The target was an NAD(P)-dependent dehydrogenase of the short-subunit alcohol dehydrogenase family.

Target sequence: MMTLDLRDPMAVDVFATAVEERYGRVDILVTSATATTAAPFESVSARAERALIEDNFLQVTGLIRRMLPLMGDGSAIVNLVQDEPCHALDAAVKAAVESLSGSLAVELAPRGISVMAVTVEQAYQLWWSGIPSV

Starting minibinder, 70 residues: SSARRPVALVFIDDPEAAALVARFLRRQGYPVRIVPDIEEGRRFVEEHDNVALIIFDDPDGLRLTFEEPR

Folding the sequences together gives this model.
Amino acid sequence: MMTLDLRDPMAVDVFATAVEERYGRVDILVTSATATTAAPFESVSARAERALIEDNFLQVTGLIRRMLPLMGDGSAIVNLVQDEPCHALDAAVKAAVESLSGSLAVELAPRGISVMAVTVEQAYQLWWSGIPSV
Amino acid sequence: SSARRPVALVFIDDPEAAALVARFLRRQGYPVRIVPDIEEGRRFVEEHDNVALIIFDDPDGLRLTFEEPR
């Protein structure tokens, strides 16, 4: 058995098909774009740069693209992004996911789907502190 | 009109982040299962009626195991 890779559209498709057949819908989709080089731009090889984009951006878009047909009114997409990256490529990938999230929020609002990008730190602070719900 | 429970899919490769999201979803009333990879998630989906499902891809083999509510 191959190691399932979230960047592999076939593995994601097999999983999504099982979800569709069993449940018919997805109400909340959470992705994680927090992989990091943690290295200055000139120290990152082309191979590492490609892997960073694949692990953070293409994984996110691929999961969203495949699951979106199963999502409807009242559903939500939450993309976790890196907290305060200090290196250029890490910051660029975070910004790309934030921009994607903002634009998708506008595009998907007519379908009743919300989209947000939050840092792991923001999620931790909100959820761990037990902030009262509405 | 549907009596179905909400379906949550979480793709996280950090077990601490996965546990945090699981706690959040459970406080919102979702039944949450954490599985160690997408293949286990597929088997779980095929065997159960509904759950909120968290999948994390942890190549180090670390896992968080939580008993699903009812």

Every structure and every change in binding described here was computed, not measured.

## Step 1: F24G/I38L/P69L

F24G/I38L/P69L was predicted to be highly advantageous, and became the best design so far. In binder helix 2, Leu38 kept target Ala11 and Phe15 and exchanged Leu4 for Leu6 and Val12. Binder Leu69, in helix 3, newly reached target Arg47, Ala48 and Ala51, while Gly24, in helix 1, largely gave up target Trp127. The binder also moved, and no swap could be credited alone.

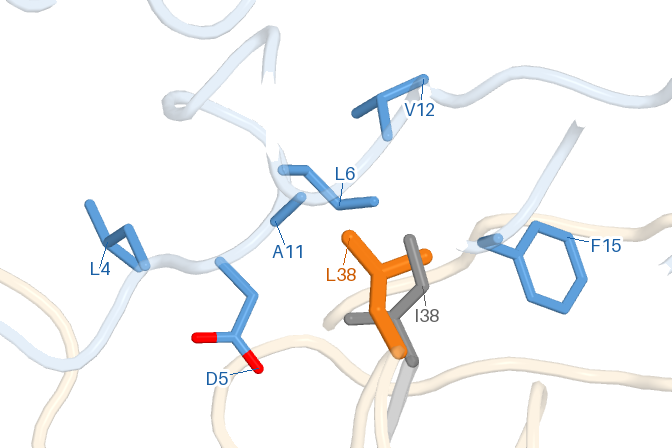
I38L near target Leu6, Ala11, Val12 and Phe15, with the old side chain gray, the new one orange and target residues blue. Dashes in these pictures mark polar contacts in a single prediction; the text goes by what most predictions agree on, which may be fewer bonds.

## Step 2: G41V/L64N

G41V/L64N was expected to reduce affinity sharply and was dropped. Binder Val41 met target Phe15, but its helix 2 neighbours lost contacts: Leu38 with target Ala11 and Val12, and Val45 with Phe15. The added bulk may have levered the helix away. In a binder loop, polar Asn64 also lost leucine's contact with target Leu4.

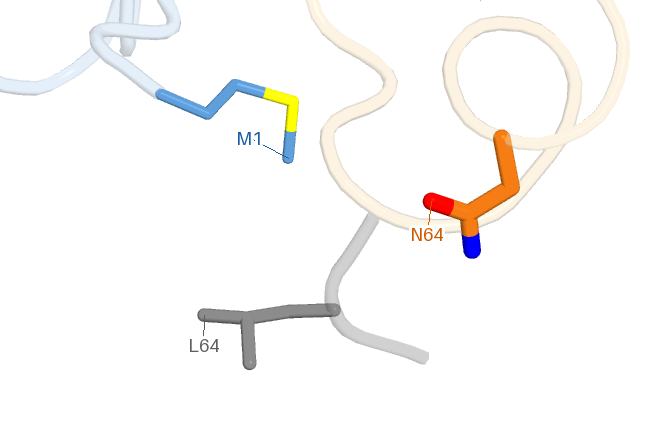
L64N beside target Met1, with the old binder laid onto the new pose.

## Step 3: E46R

E46R was predicted to be tolerated, without gain, and was not kept. This helix 2 position lost its backbone hydrogen bond to target Arg22, while binder Arg42 gained contact with target Val14. Charge here seemed to matter little.

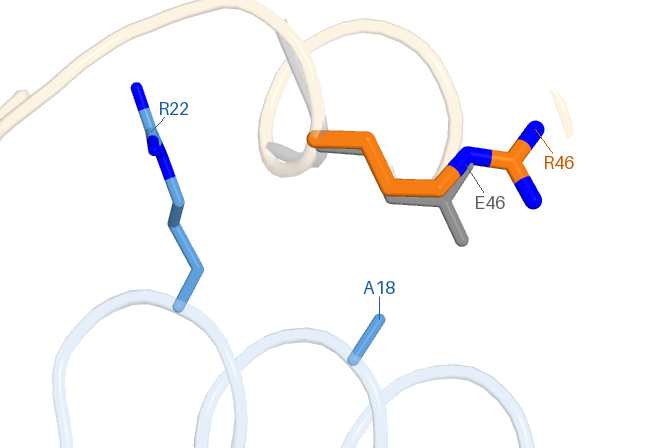
E46R beside target Ala18 and Arg22.

## Step 4: V7L/L20S/L38V

The prediction for V7L/L20S/L38V was severely damaging, so it was discarded. On binder strand 1, Leu7 kept its backbone hydrogen bonds but lost target Val26. Binder Ser20, in helix 1, only grazed target Val120 and Tyr124, and the shorter Val38 left the patch around target Phe15. Losing nonpolar contact in several places was the likely cost.

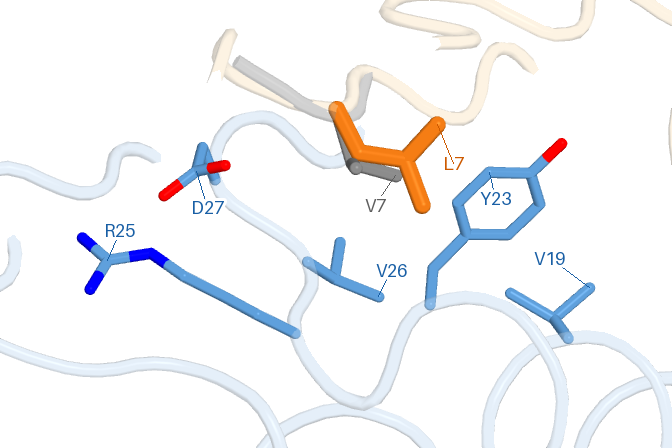
V7L with target Tyr23, Val26 and Asp27.

## Step 5: V10A/N50P

Expected to enhance affinity, V10A/N50P was carried into the best design so far. Binder Ala10, on strand 1, still touched target Val30, and loop residue Pro50 settled against target Tyr23, which asparagine had hardly reached. A proline ring suits an aromatic face and can stiffen a loop, though neither swap was tested alone.

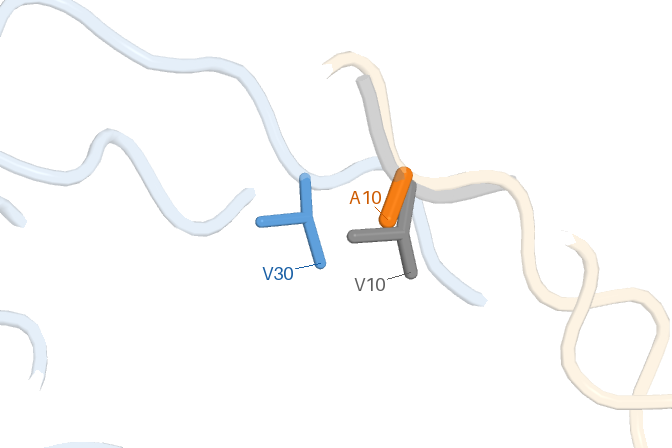
V10A next to target Val30.

## Step 6: I12R/R23F

I12R/R23F was predicted to be damaging and was set aside. Binder Arg12, on strand 1, hydrogen-bonded to target Ser32 and Thr34, and Phe23, in helix 1, met target Tyr124 and Trp128. However, binder Phe11 lost its backbone pairing with target Ser32 and its contact with Met67, and binder Val45 left target Phe15. These losses apparently outweighed the gains.

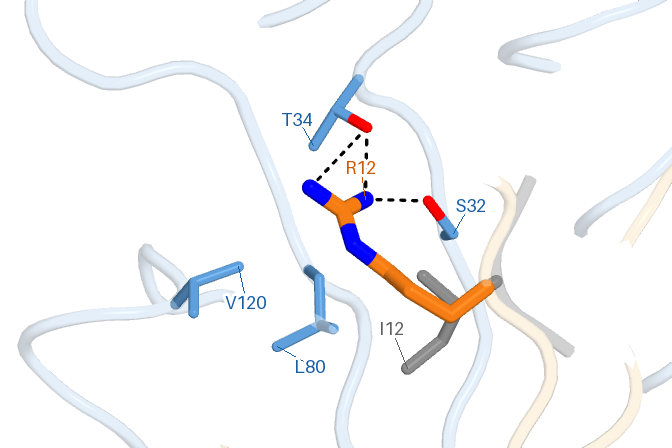
I12R among target Ser32, Thr34 and Leu80.

## Step 7: Q28N/L38I/D57F

Affinity was expected to stay level with Q28N/L38I/D57F, which was not adopted. Binder Asn28, in helix 1, hydrogen-bonded to the backbone of target Trp127 and Ile131. Binder Ile38 traded target Leu6 for Leu4, while loop residue Phe57 touched target Leu6 as aspartate had. The effects may have been small or may have cancelled.

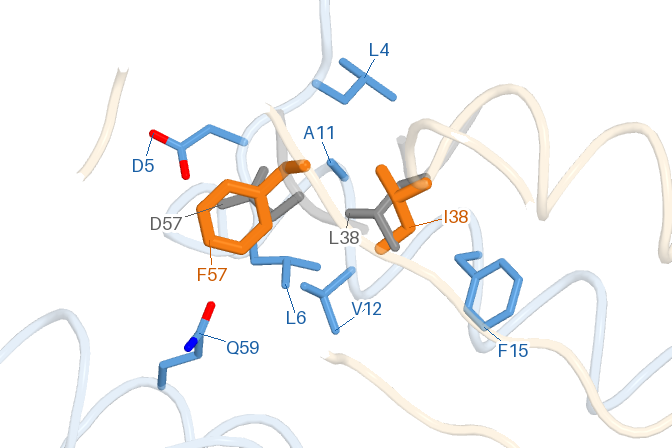
L38I and D57F with target Leu4, Leu6, Ala11, Val12 and Phe15.

## Step 8: L20I/D57E

L20I/D57E was predicted to be tolerated, leaving the best design so far unchanged. Both swaps conserved side-chain chemistry. Binder Ile20 still lay against target Val120 and Tyr124. The longer binder Glu57 reached target Leu4 and hydrogen-bonded to the Leu6 backbone, with no evident benefit.

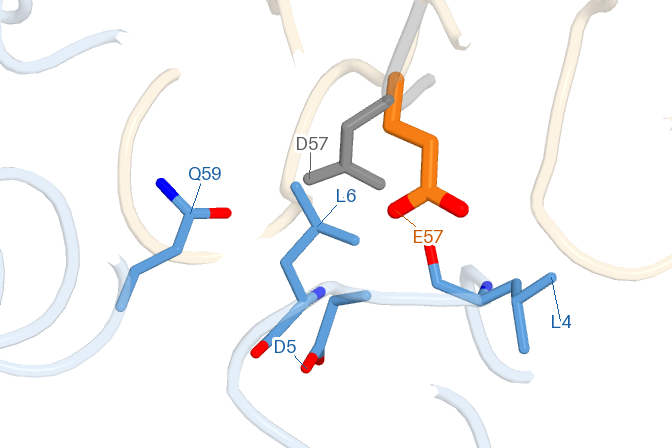
D57E near target Leu4, Asp5 and Leu6.

## Step 9: R27Y/L38F/V45I

R27Y/L38F/V45I was expected to reduce affinity and was not kept. Binder Tyr27, in helix 1, gained target Trp128, binder Phe38 added target Leu4, and binder Ile45 kept valine's partners. The contacts did not explain the decline.

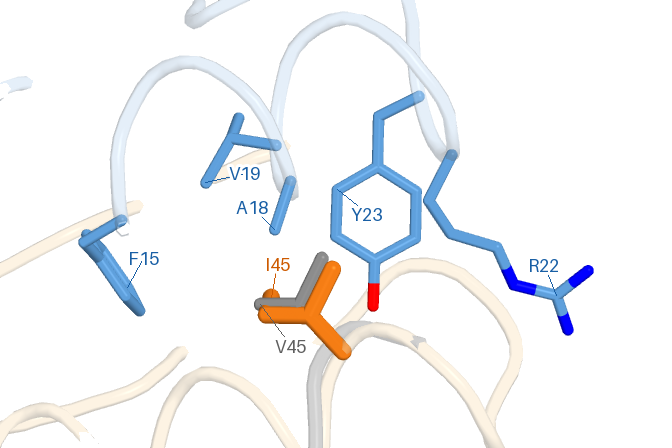
V45I against target Phe15, Ala18, Val19, Arg22 and Tyr23.

## Step 10: F11I/L20N/Y30W

F11I/L20N/Y30W was predicted to be very damaging and was rejected. The variant could not be placed reliably, so its contacts were unknown. Previously, binder Phe11 had sat among target Leu6, Phe15, Leu29, Leu63 and Met67, binder Leu20 against target Val120 and Tyr124, and binder Tyr30 against target Ile131. Disturbing any of these could have contributed.

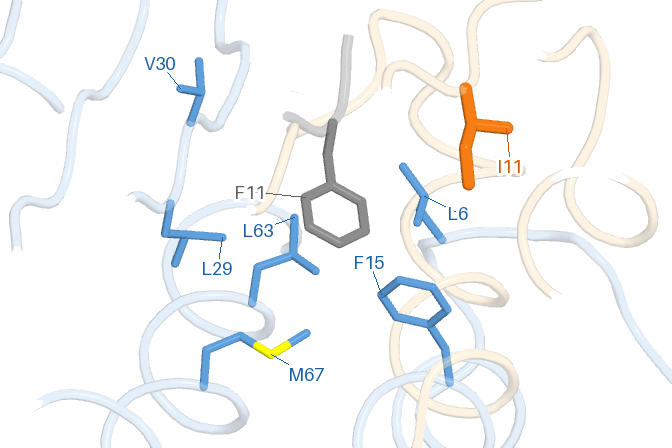
F11I laid onto the earlier design's pose, among target Leu6, Phe15, Leu29, Leu63 and Met67.

## Step 11: Y30Q

On its own, Y30Q was expected to reduce affinity greatly, and tyrosine stayed. In its binder loop, Tyr30 had rested on target Ile131 and hydrogen-bonded to that residue's backbone. Glutamine gave no dependable model of the complex, suggesting that the ring supported this contact, the binder's fold, or both.

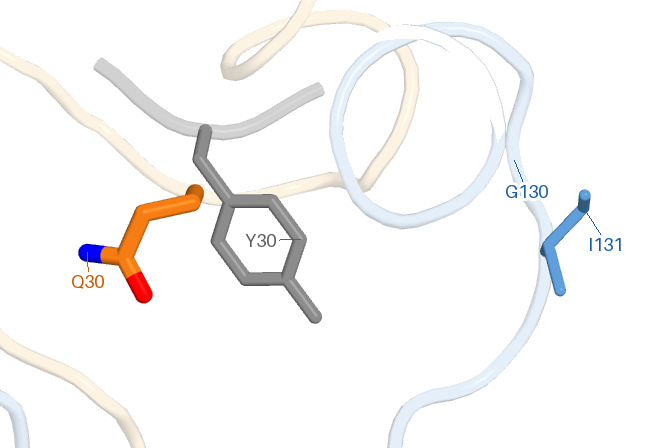
Y30Q near target Gly130 and Ile131.

## Step 12: F11Y

F11Y was predicted to be strongly damaging and was dropped. Binder Tyr11 kept the same nonpolar neighbours and the backbone pairing with target Val30 and Ser32, so lost contacts were not the explanation. More likely, burying a hydroxyl in this greasy pocket stripped it of water without supplying a hydrogen-bond partner.

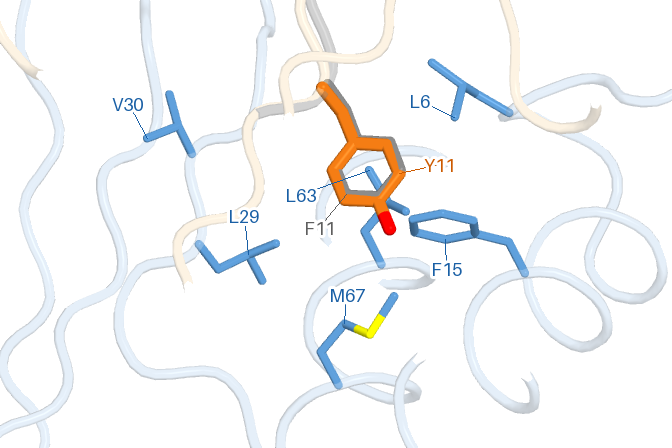
F11Y among target Leu6, Phe15, Leu29, Leu63 and Met67.

## Step 13: A17F/F66A

Reduced affinity was expected from A17F/F66A, which went no further. In binder helix 1, Phe17 reached beyond target Val120 to Leu80, Ala123 and Trp127. It may have displaced its neighbours, since binder Ile12 and Leu20 lost target Leu80 and Val120, respectively. Binder position 66, in helix 3, had no lasting target contact either way, but could have affected the fold.

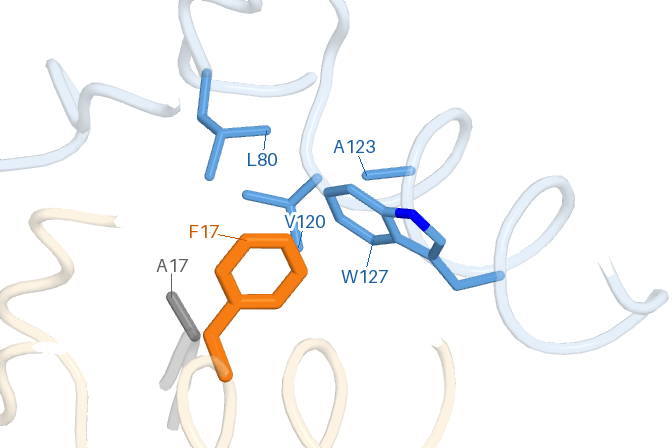
A17F with target Leu80, Val120, Ala123 and Trp127.

## Step 14: G24W/R27Y/G41W

G24W/R27Y/G41W, predicted to be highly damaging, was discarded. Binder Trp41 spread along the target helix from Phe15 to Tyr23, binder Tyr27 reached target Ile131 and Pro132, and binder Trp24 made little contact. The binder moved, and its Leu38 lost target Leu6, Ala11 and Val12. As in step 2, bulk at position 41 may have pried helix 2 loose.

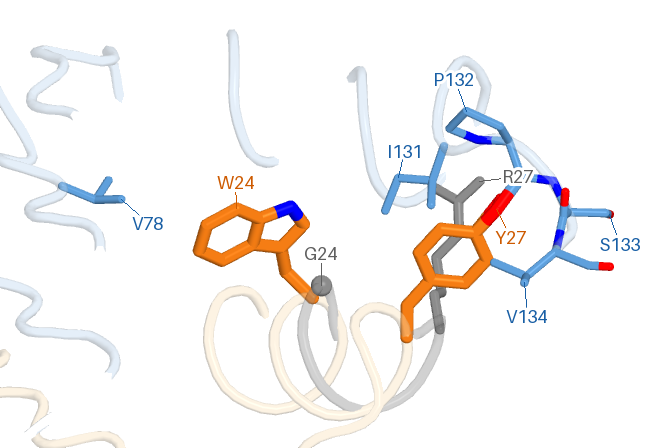
R27Y and G24W near target Ile131, Pro132 and Ser133, with the old binder laid onto the new pose.

## Step 15: A8I

A8I was predicted to be advantageous and joined the best design so far. This position on binder strand 1 touched target Ile28 both before and after. Isoleucine probably covered that nonpolar partner more fully, and its branched side chain is also well suited to a strand.

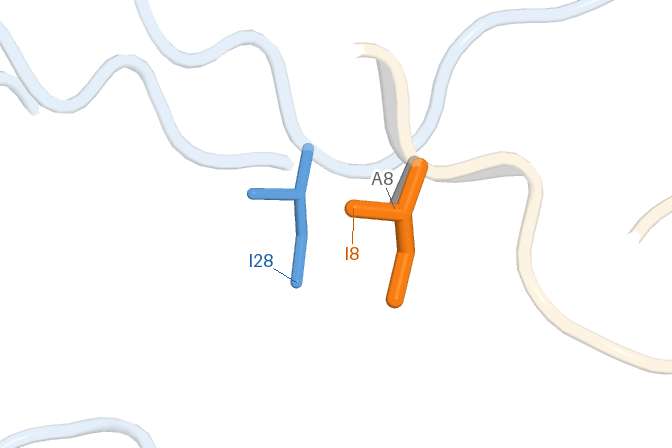
A8I against target Ile28.

## Step 16: R27W

R27W was expected to leave affinity about the same and was not retained. Where binder Arg27 had made no stable contact, tryptophan leaned on target Trp128 and hydrogen-bonded to its backbone. Extra contact at this spot seemed to be worth little.

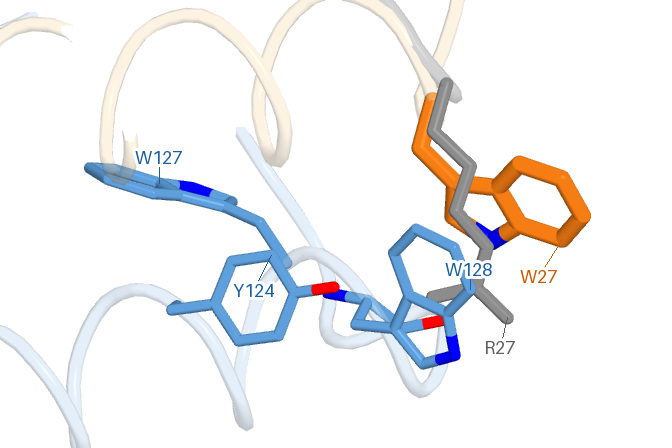
R27W near target Tyr124, Trp127 and Trp128.

## Step 17: A10L/V45A/L53A

A steep reduction in affinity was expected for A10L/V45A/L53A, and it was rejected. Binder Ala45 kept target Tyr23 but lost Phe15, Ala18, Val19 and Arg22. Binder Ala53, on strand 3, also lost target Phe15, and Leu10 left target Val30 as the binder repositioned. Uncovering Phe15 was a plausible cause.

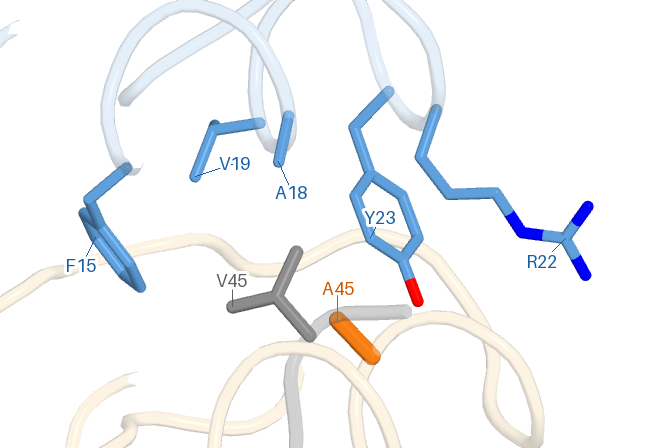
V45A with target Phe15, Ala18, Val19, Arg22 and Tyr23.

## Step 18: I8T/R42Y/L53R

I8T/R42Y/L53R was predicted to be severely damaging and was set aside. Binder Thr8 still touched target Ile28, and Tyr42, in helix 2, found no regular partner. Binder Arg53 lost target Phe15, while binder Val45 slipped off target Phe15, Val19 and Tyr23. Introducing a charge may have disrupted this nonpolar cluster.

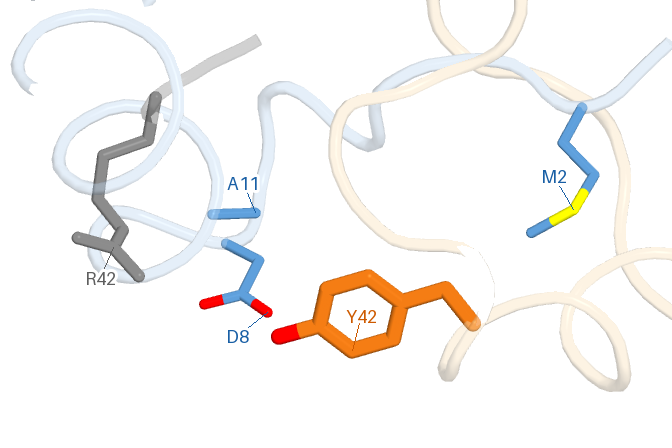
R42Y near target Met2, Asp8 and Ala11, with the old binder laid onto the new pose.

## Step 19: I8D/R27E/E46Q

I8D/R27E/E46Q was expected to reduce affinity and was not kept. Binder Asp8 hydrogen-bonded to the backbone of target Ile28 but lay near target Asp27, where like charges probably repelled. The binder moved, and its Val7 lost target Arg25, Val26 and a hydrogen bond to Asp27. Binder Gln46 gained target Ala18, while binder Glu27 stayed unengaged.

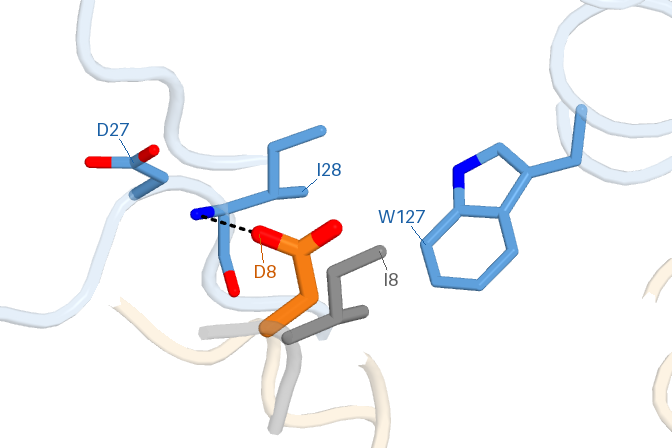
I8D beside target Asp27, Ile28 and Trp127.

## The final design

The best design overall came from step 15 and carried A8I/V10A/F24G/I38L/N50P/P69L. Together, these swaps were expected to enhance affinity greatly over the start, and the modelled interface was a confident one.

Final sequence: SSARRPVILAFIDDPEAAALVARGLRRQGYPVRIVPDLEEGRRFVEEHDPVALIIFDDPDGLRLTFEELR

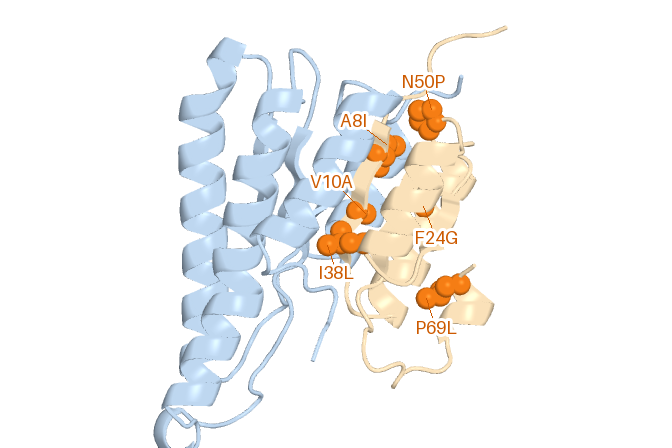
The final complex, with the target pale blue, the binder pale orange and side chains that differ from the start as orange spheres.

## What this target wanted

The predictions favored a binder whose strand 1 paired its backbone with target Asp27 through Ser32 and presented nonpolar side chains. On that strand, Ile8 covered target Ile28, while Leu9 and Phe11 met target Phe15 and Met67. Binder Leu38, Val45, Leu53 and Ile55 surrounded Phe15 with medium-sized aliphatic groups, and Gly41 seemed to leave them room. Elsewhere, the favored designs kept binder Ala17 and Leu20 against target Val120, and aromatic Tyr30 against target Ile131. Binder Ala10, Gly24, Leu38, Pro50 and Leu69 arrived in combinations, so their individual value stayed uncertain.

The predictions disfavored a hydroxyl at binder position 11 and glutamine at 30. With less certainty, since these swaps came in groups, they also disfavored polar or charged residues at 8, 20 and 53, bulk at 41, and shorter side chains at 38, 45 and 53. New peripheral contacts were often neutral, and did not compensate when the strand pairing or the cluster around target Phe15 loosened.